Binder variants against a CENP-V/GFA domain-containing protein

The target is a CENP-V/GFA domain-containing protein, or one domain of it: MVTGDCLCGVVRFEIDGPIRNIVYCHCSQCRKAQGSAFATNGIVRASGFRITAGEDALTGYESTSGQTKFFCKICGSPILSKSESRPDDVRVRLGTIDSDIEERPVAHIFATSKANWEEICGDLPQYEGYEPGRNER

The starting design is an 85-residue minibinder: GIELEELSFAPSVSEAEAEFMREEARKLLEKLLSGVARYDGDDFIYLTFQGREFYASVDADQLTVFFYDDKSDEHVYSVKVKENQ

The target site includes basic residues (K69, R86, R91, R93, R134), aromatic rings (F110, Y130) and polar side chains such as S28, Q67, S113 and N135. All structures and binding effects here are computed rather than measured, and may be mistaken. The starting design cannot be placed reliably on the target, so what its residues touch is unknown. Each variant is made from the best design so far and compared with it, and replacements are always in the binder.

The first variant changes D to Q at position 73, in a loop. Predicted affinity is about the same. Q73 lies against target G133, N135 and E136 and hydrogen bonds to the backbone of N135 and E136, with no evident benefit.

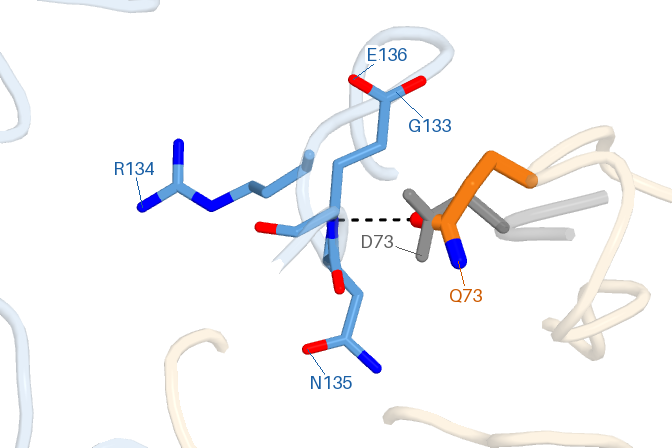
D to Q at position 73, with the old side chain gray, the new one orange, and target G133, R134, N135 and E136 blue. Dashes in these pictures mark polar contacts in a single prediction; a bond that most other predictions lack is treated as absent in the text.

Three loop replacements come together: D to R at position 42, D to L at position 43 and D to E at position 73. This is a poorer predicted binder, with no dependable placement. Losing negative charge may suit a basic site badly, but no single replacement can be blamed.

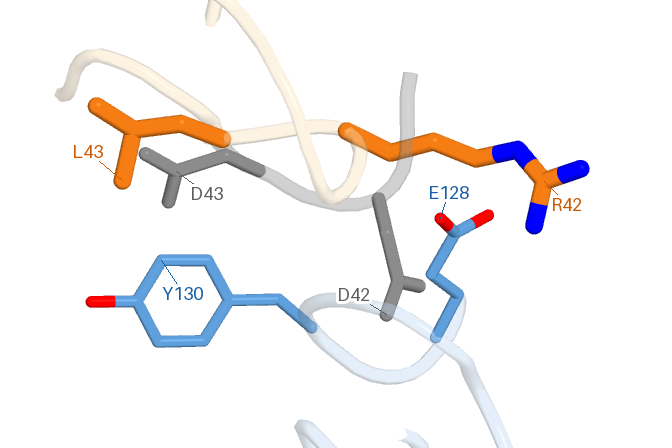
D to R at position 42 and D to L at position 43, with the old binder overlaid on the new pose near target E128 and Y130.

Changing D to S at position 43 alone leaves predicted affinity essentially unchanged. S43 touches target Q67, and its backbone hydrogen bonds to target Y130. The acid here appears dispensable in this background.

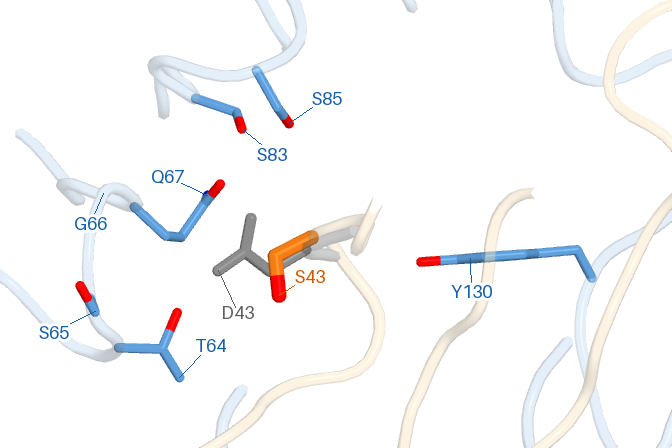
D to S at position 43, near target T64, S65, Q67 and Y130.

In the binder's third strand, a variant changes S to F at position 57. It is neither a better nor a poorer predicted binder. The ring rests against target F110, G129 and Y130, but this nonpolar contact apparently adds little.

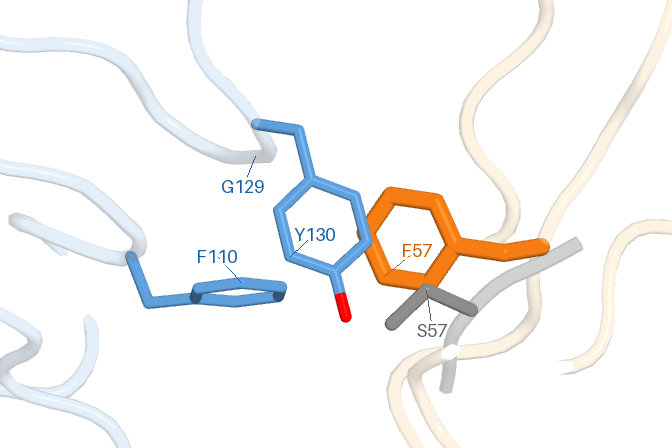
S to F at position 57, with target F110, G129 and Y130.

Another variant combines D to N at position 42, Y to Q at position 46 in the second strand, and S to V at position 57. Little change in affinity is expected. The N42 backbone hydrogen bonds to target Q67 and R91, V57 meets target F110 and Y130, and Q46 finds no lasting partner.

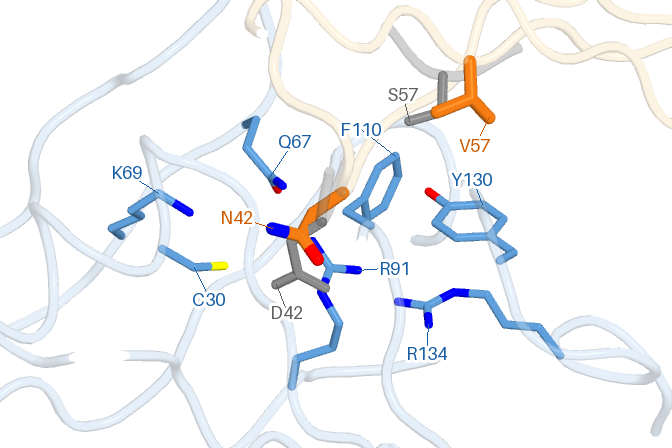
D to N at position 42 and S to V at position 57, with target Q67, R91, F110 and Y130.

In the fourth strand, F to R at position 66 exchanges a ring for a positive charge. Predicted affinity stays level. The binder's placement remains uncertain, so contacts offer no explanation.

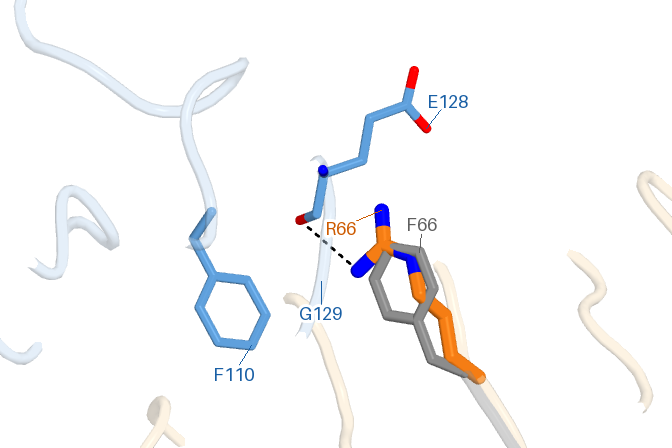
F to R at position 66, with target F110, E128 and G129.

Y to H at position 55 puts a smaller ring on the third strand, and is expected to leave affinity much as it is. H55 touches and hydrogen bonds to target N135, seemingly too little to matter. The starting design remains the best design so far.

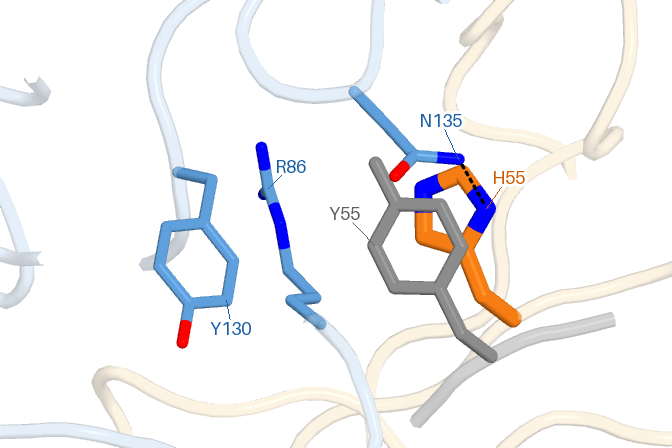
Y to H at position 55, with target R86, Y130 and N135.

The next variant carries D to S at position 42, D to R at position 43 and D to Y at position 73. Predicted affinity is lower, and no reliable contacts emerge. Removing acids and adding an arginine plausibly works against the site's positive charge.

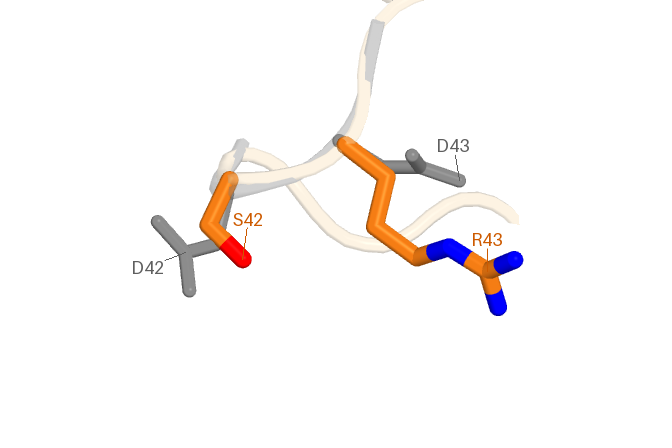
D to S at position 42 and D to R at position 43, with the old binder overlaid on the new pose and no target residue near enough to draw.

F to E at position 44 exchanges a loop aromatic for an acid. Predicted affinity is far higher, and this becomes the best design so far. E44 forms salt bridges with target R86, R91 and R134 and lies against target Y130 and R134. A carboxylate can offset the charge of clustered arginines as phenylalanine cannot, which probably anchors the binder.

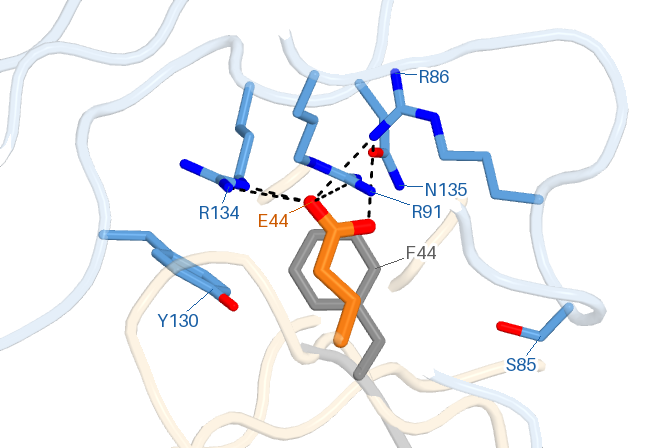
F to E at position 44, among target R86, R91, Y130 and R134.

With E44 carried forward, a variant changes Y to D at position 55, where the ring lies against target Y130 and N135. This is expected to reduce affinity. D55 hydrogen bonds to target N135 but does not reach target Y130. Losing the ring is the likely cost, and extra negative charge here does not appear to repay it.

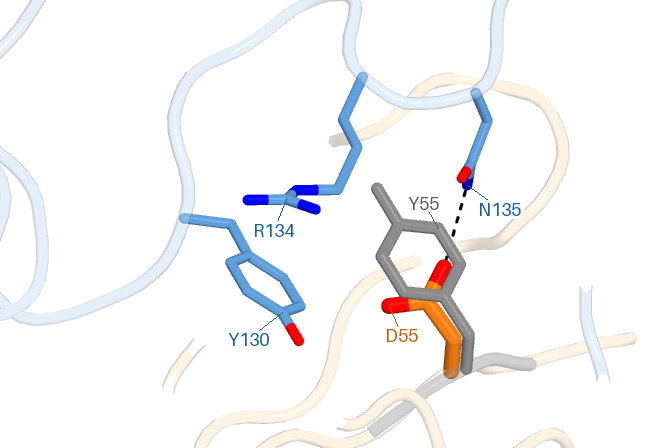
Y to D at position 55, with target Y130, R134 and N135.

Next come D to L at position 43, S to I at position 57 and Y to M at position 68. D43 touches target Q67 and pairs with target K69, while S57 and Y68 touch target Y130, with Y68 also hydrogen bonding to its backbone. The result is a far poorer predicted binder that no longer has a reliable placement. The new side chains cannot make those polar links, a possible cause, though their effects cannot be separated.

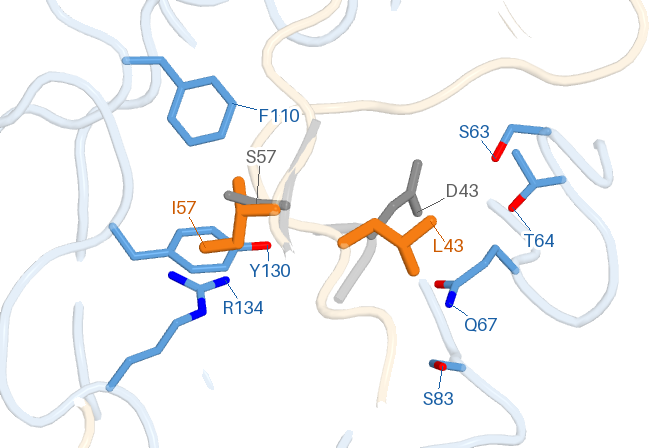
D to L at position 43 and S to I at position 57, overlaid on the earlier design's pose near target Q67, F110 and Y130.

D to N at position 73 alters a residue that touches target G133 and N135 and hydrogen bonds to the latter's backbone. Predicted affinity hardly moves, and the replacement is not kept. N73 retains only packing against target N135, while binder E44 and Y55 gain hydrogen bonds to that residue and binder D70 loses its own. These shifts may cancel.

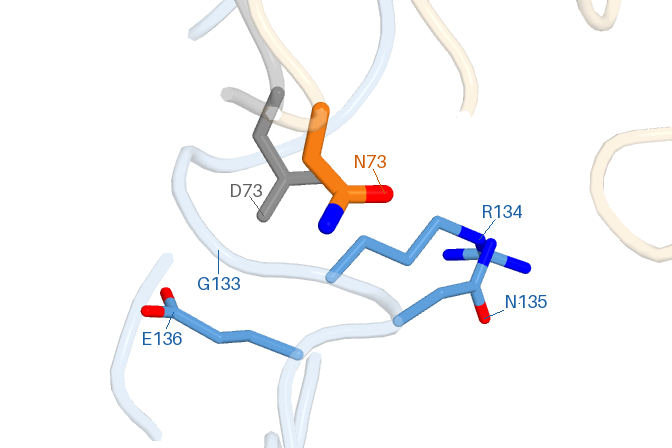
D to N at position 73, with target G133, R134, N135 and E136.

D to E at position 42 lengthens an acid that hydrogen bonds to target N41 and S81, touches target R91 and forms a salt bridge with target R93. It is expected to enhance affinity and is carried forward. E42 keeps those contacts and adds a salt bridge to target K69, probably through its extra reach. Binder D40, D43 and E44 also gain hydrogen bonds, to target Q67, S65 and N135 respectively.

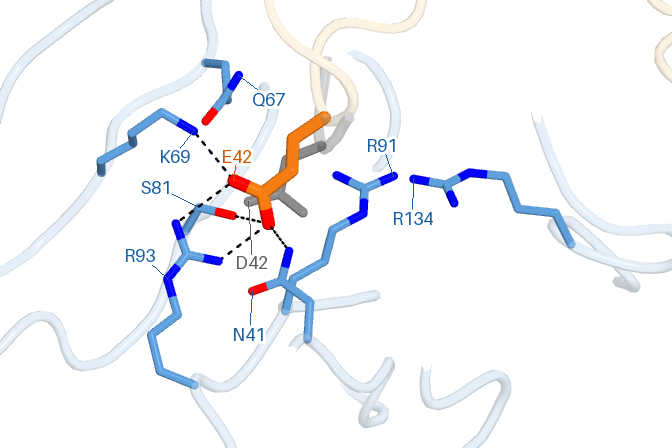
D to E at position 42, with target N41, K69, S81, R91 and R93.

One variant joins A to L at position 37, G to R at position 41 and F to W at position 66. A37 grazes target T64, the G41 backbone hydrogen bonds to target Y130, and F66 rests on target E128 and G129. Predicted affinity is far lower, and the placement becomes uncertain. Arginine may crowd the acidic loop or be repelled by the site, but the other enlarged side chains could also contribute.

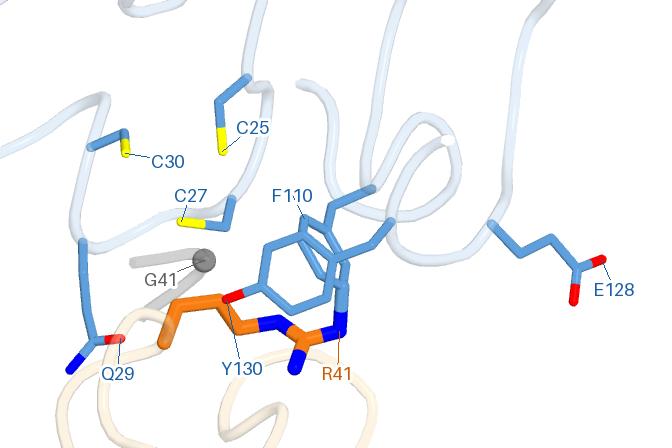
G to R at position 41, with target C25, C27, Q29, C30 and Y130.

Another combines E to Y at position 44, Y to Q at position 46 and D to M at position 61. E44 pairs with target R91 and R134, Y46 touches target S85 and R86, and both hydrogen bond to target N135. D61 hydrogen bonds to target S28 and touches target S113. This is a much poorer predicted binder. Y44 still contacts target R86, Y130, R134 and N135, Q46 hydrogen bonds to target R86, and M61 touches only target S113. The lost salt bridges probably matter, perhaps along with the lost bonds to target S28.

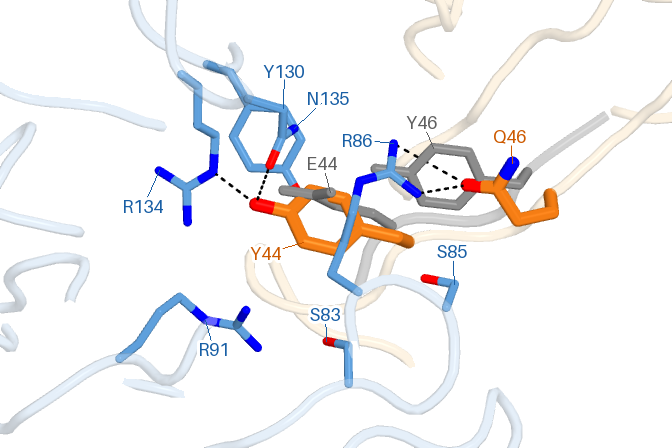
E to Y at position 44 and Y to Q at position 46, with target S85, R86, R91, R134 and N135.

E to K at position 44 reverses the charge paired with target R91 and R134. A large drop in affinity is predicted. K44 still lies against target Y130, but its positive charge sits close to target R134. Since a long side chain and some packing remain, charge appears to be what counts here.

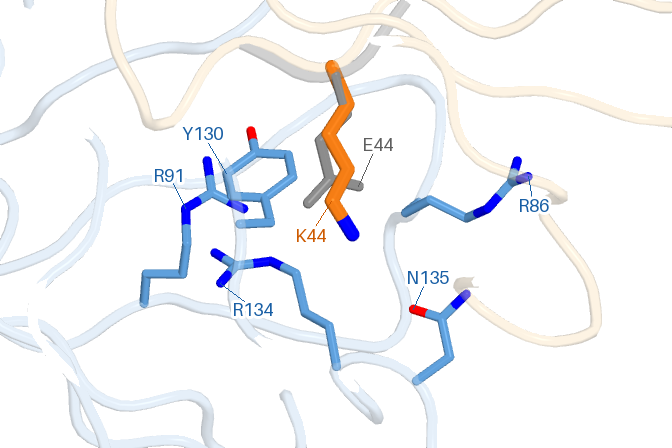
E to K at position 44, with target R86, R91, Y130 and R134.

V to E at position 36 changes a loop residue that just brushes target T64. Predicted affinity is similar, and valine stays. E36 is equally marginal, suggesting that an added acid does little without a partner.

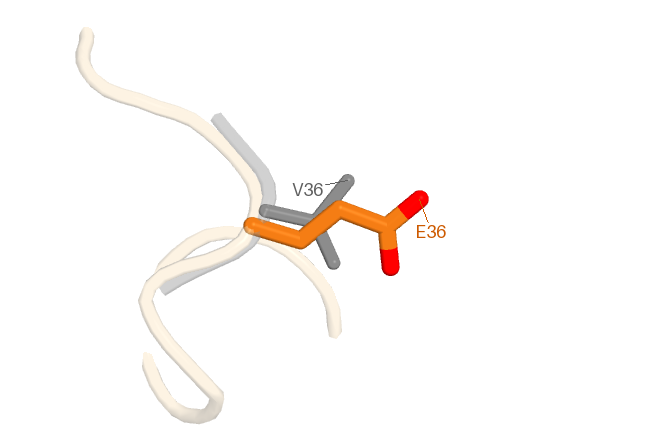
V to E at position 36, with no target residue near enough to draw.

A further variant combines D to S at position 43, S to G at position 57 and D to Q at position 73. D43 hydrogen bonds to target S63, S65, Q67 and, through its backbone, Y130. S57 touches target Y130, and D73 contacts target G133 and N135. The combination is a better predicted binder, and all three replacements are kept. S43 bonds only to target Q67 and G57 scarcely meets target Y130, but Q73 adds contact with target E136 and a hydrogen bond to the backbone of target R134. That wider grip may help, yet S43 and Q73 were each neutral in the starting design and G57 is untested alone, so none can take the credit.

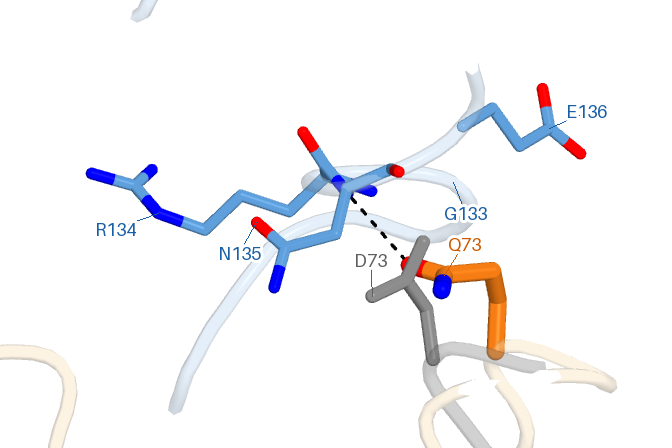
D to Q at position 73, beside target G133, R134, N135 and E136.

D to T at position 59 changes a third-strand residue that touches target F110 and hydrogen bonds to target S113. It is expected to reduce affinity sharply, so aspartate stays. T59 keeps the packing but loses the bond. Binder D61 also loses its hydrogen bonds to target S28, although binder Q62 gains contact with target T112. Aspartate may hold this polar patch in register in a way that branched, neutral threonine cannot.

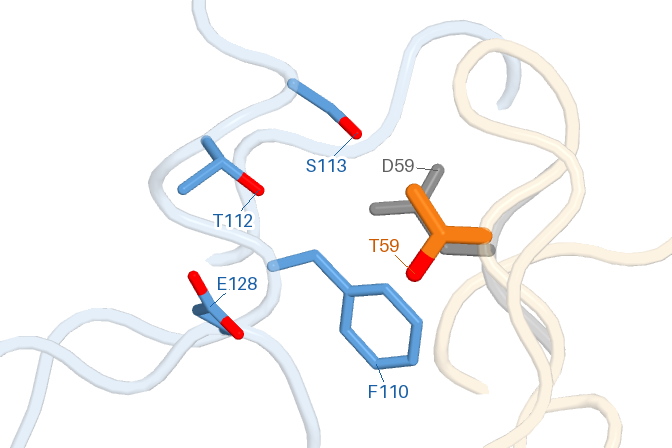
D to T at position 59, with target F110, T112, S113 and E128.

The best design overall, a far better predicted binder than the start, carries E42, S43, E44, G57 and Q73: GIELEELSFAPSVSEAEAEFMREEARKLLEKLLSGVARYDGESEIYLTFQGREFYAGVDADQLTVFFYDDKSQEHVYSVKVKENQ

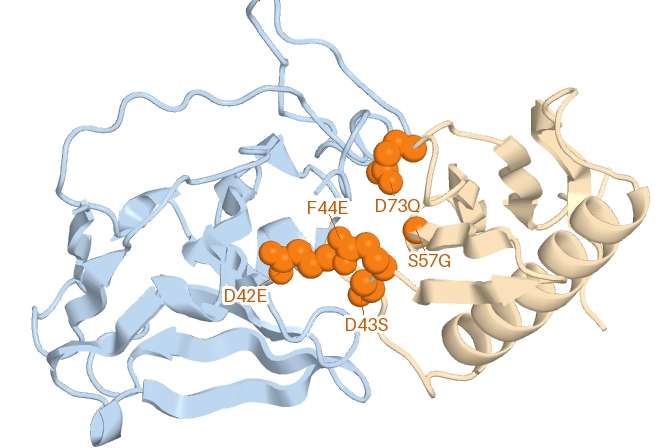
The whole final complex, with the target pale blue, the binder pale orange and side chains that differ from the start as orange spheres.

The predictions favor, above all, an acidic binder loop facing the target's basic residues. Glutamate at position 44 meets target R86, R91 and R134, and glutamate at position 42 reaches target K69 and R93. Binder D40 also pairs with target K69, and the G41 backbone bonds to target Y130 and R134, while position 43 can be a small, neutral serine.

Around that loop, the predictions favor keeping a ring at position 55 against target Y130 and N135, and aspartate at position 59 for target S113. Binder Y46, D61, Y68 and Q73 add packing and hydrogen bonds, though their support comes from combined replacements. The changes to avoid, by these predictions, are a positive or aromatic residue at position 44, an acid at position 55, threonine at position 59, and combinations that put arginine or leucine into positions 41 to 43. Negative charge is expected to help most where it reaches a specific partner on the target.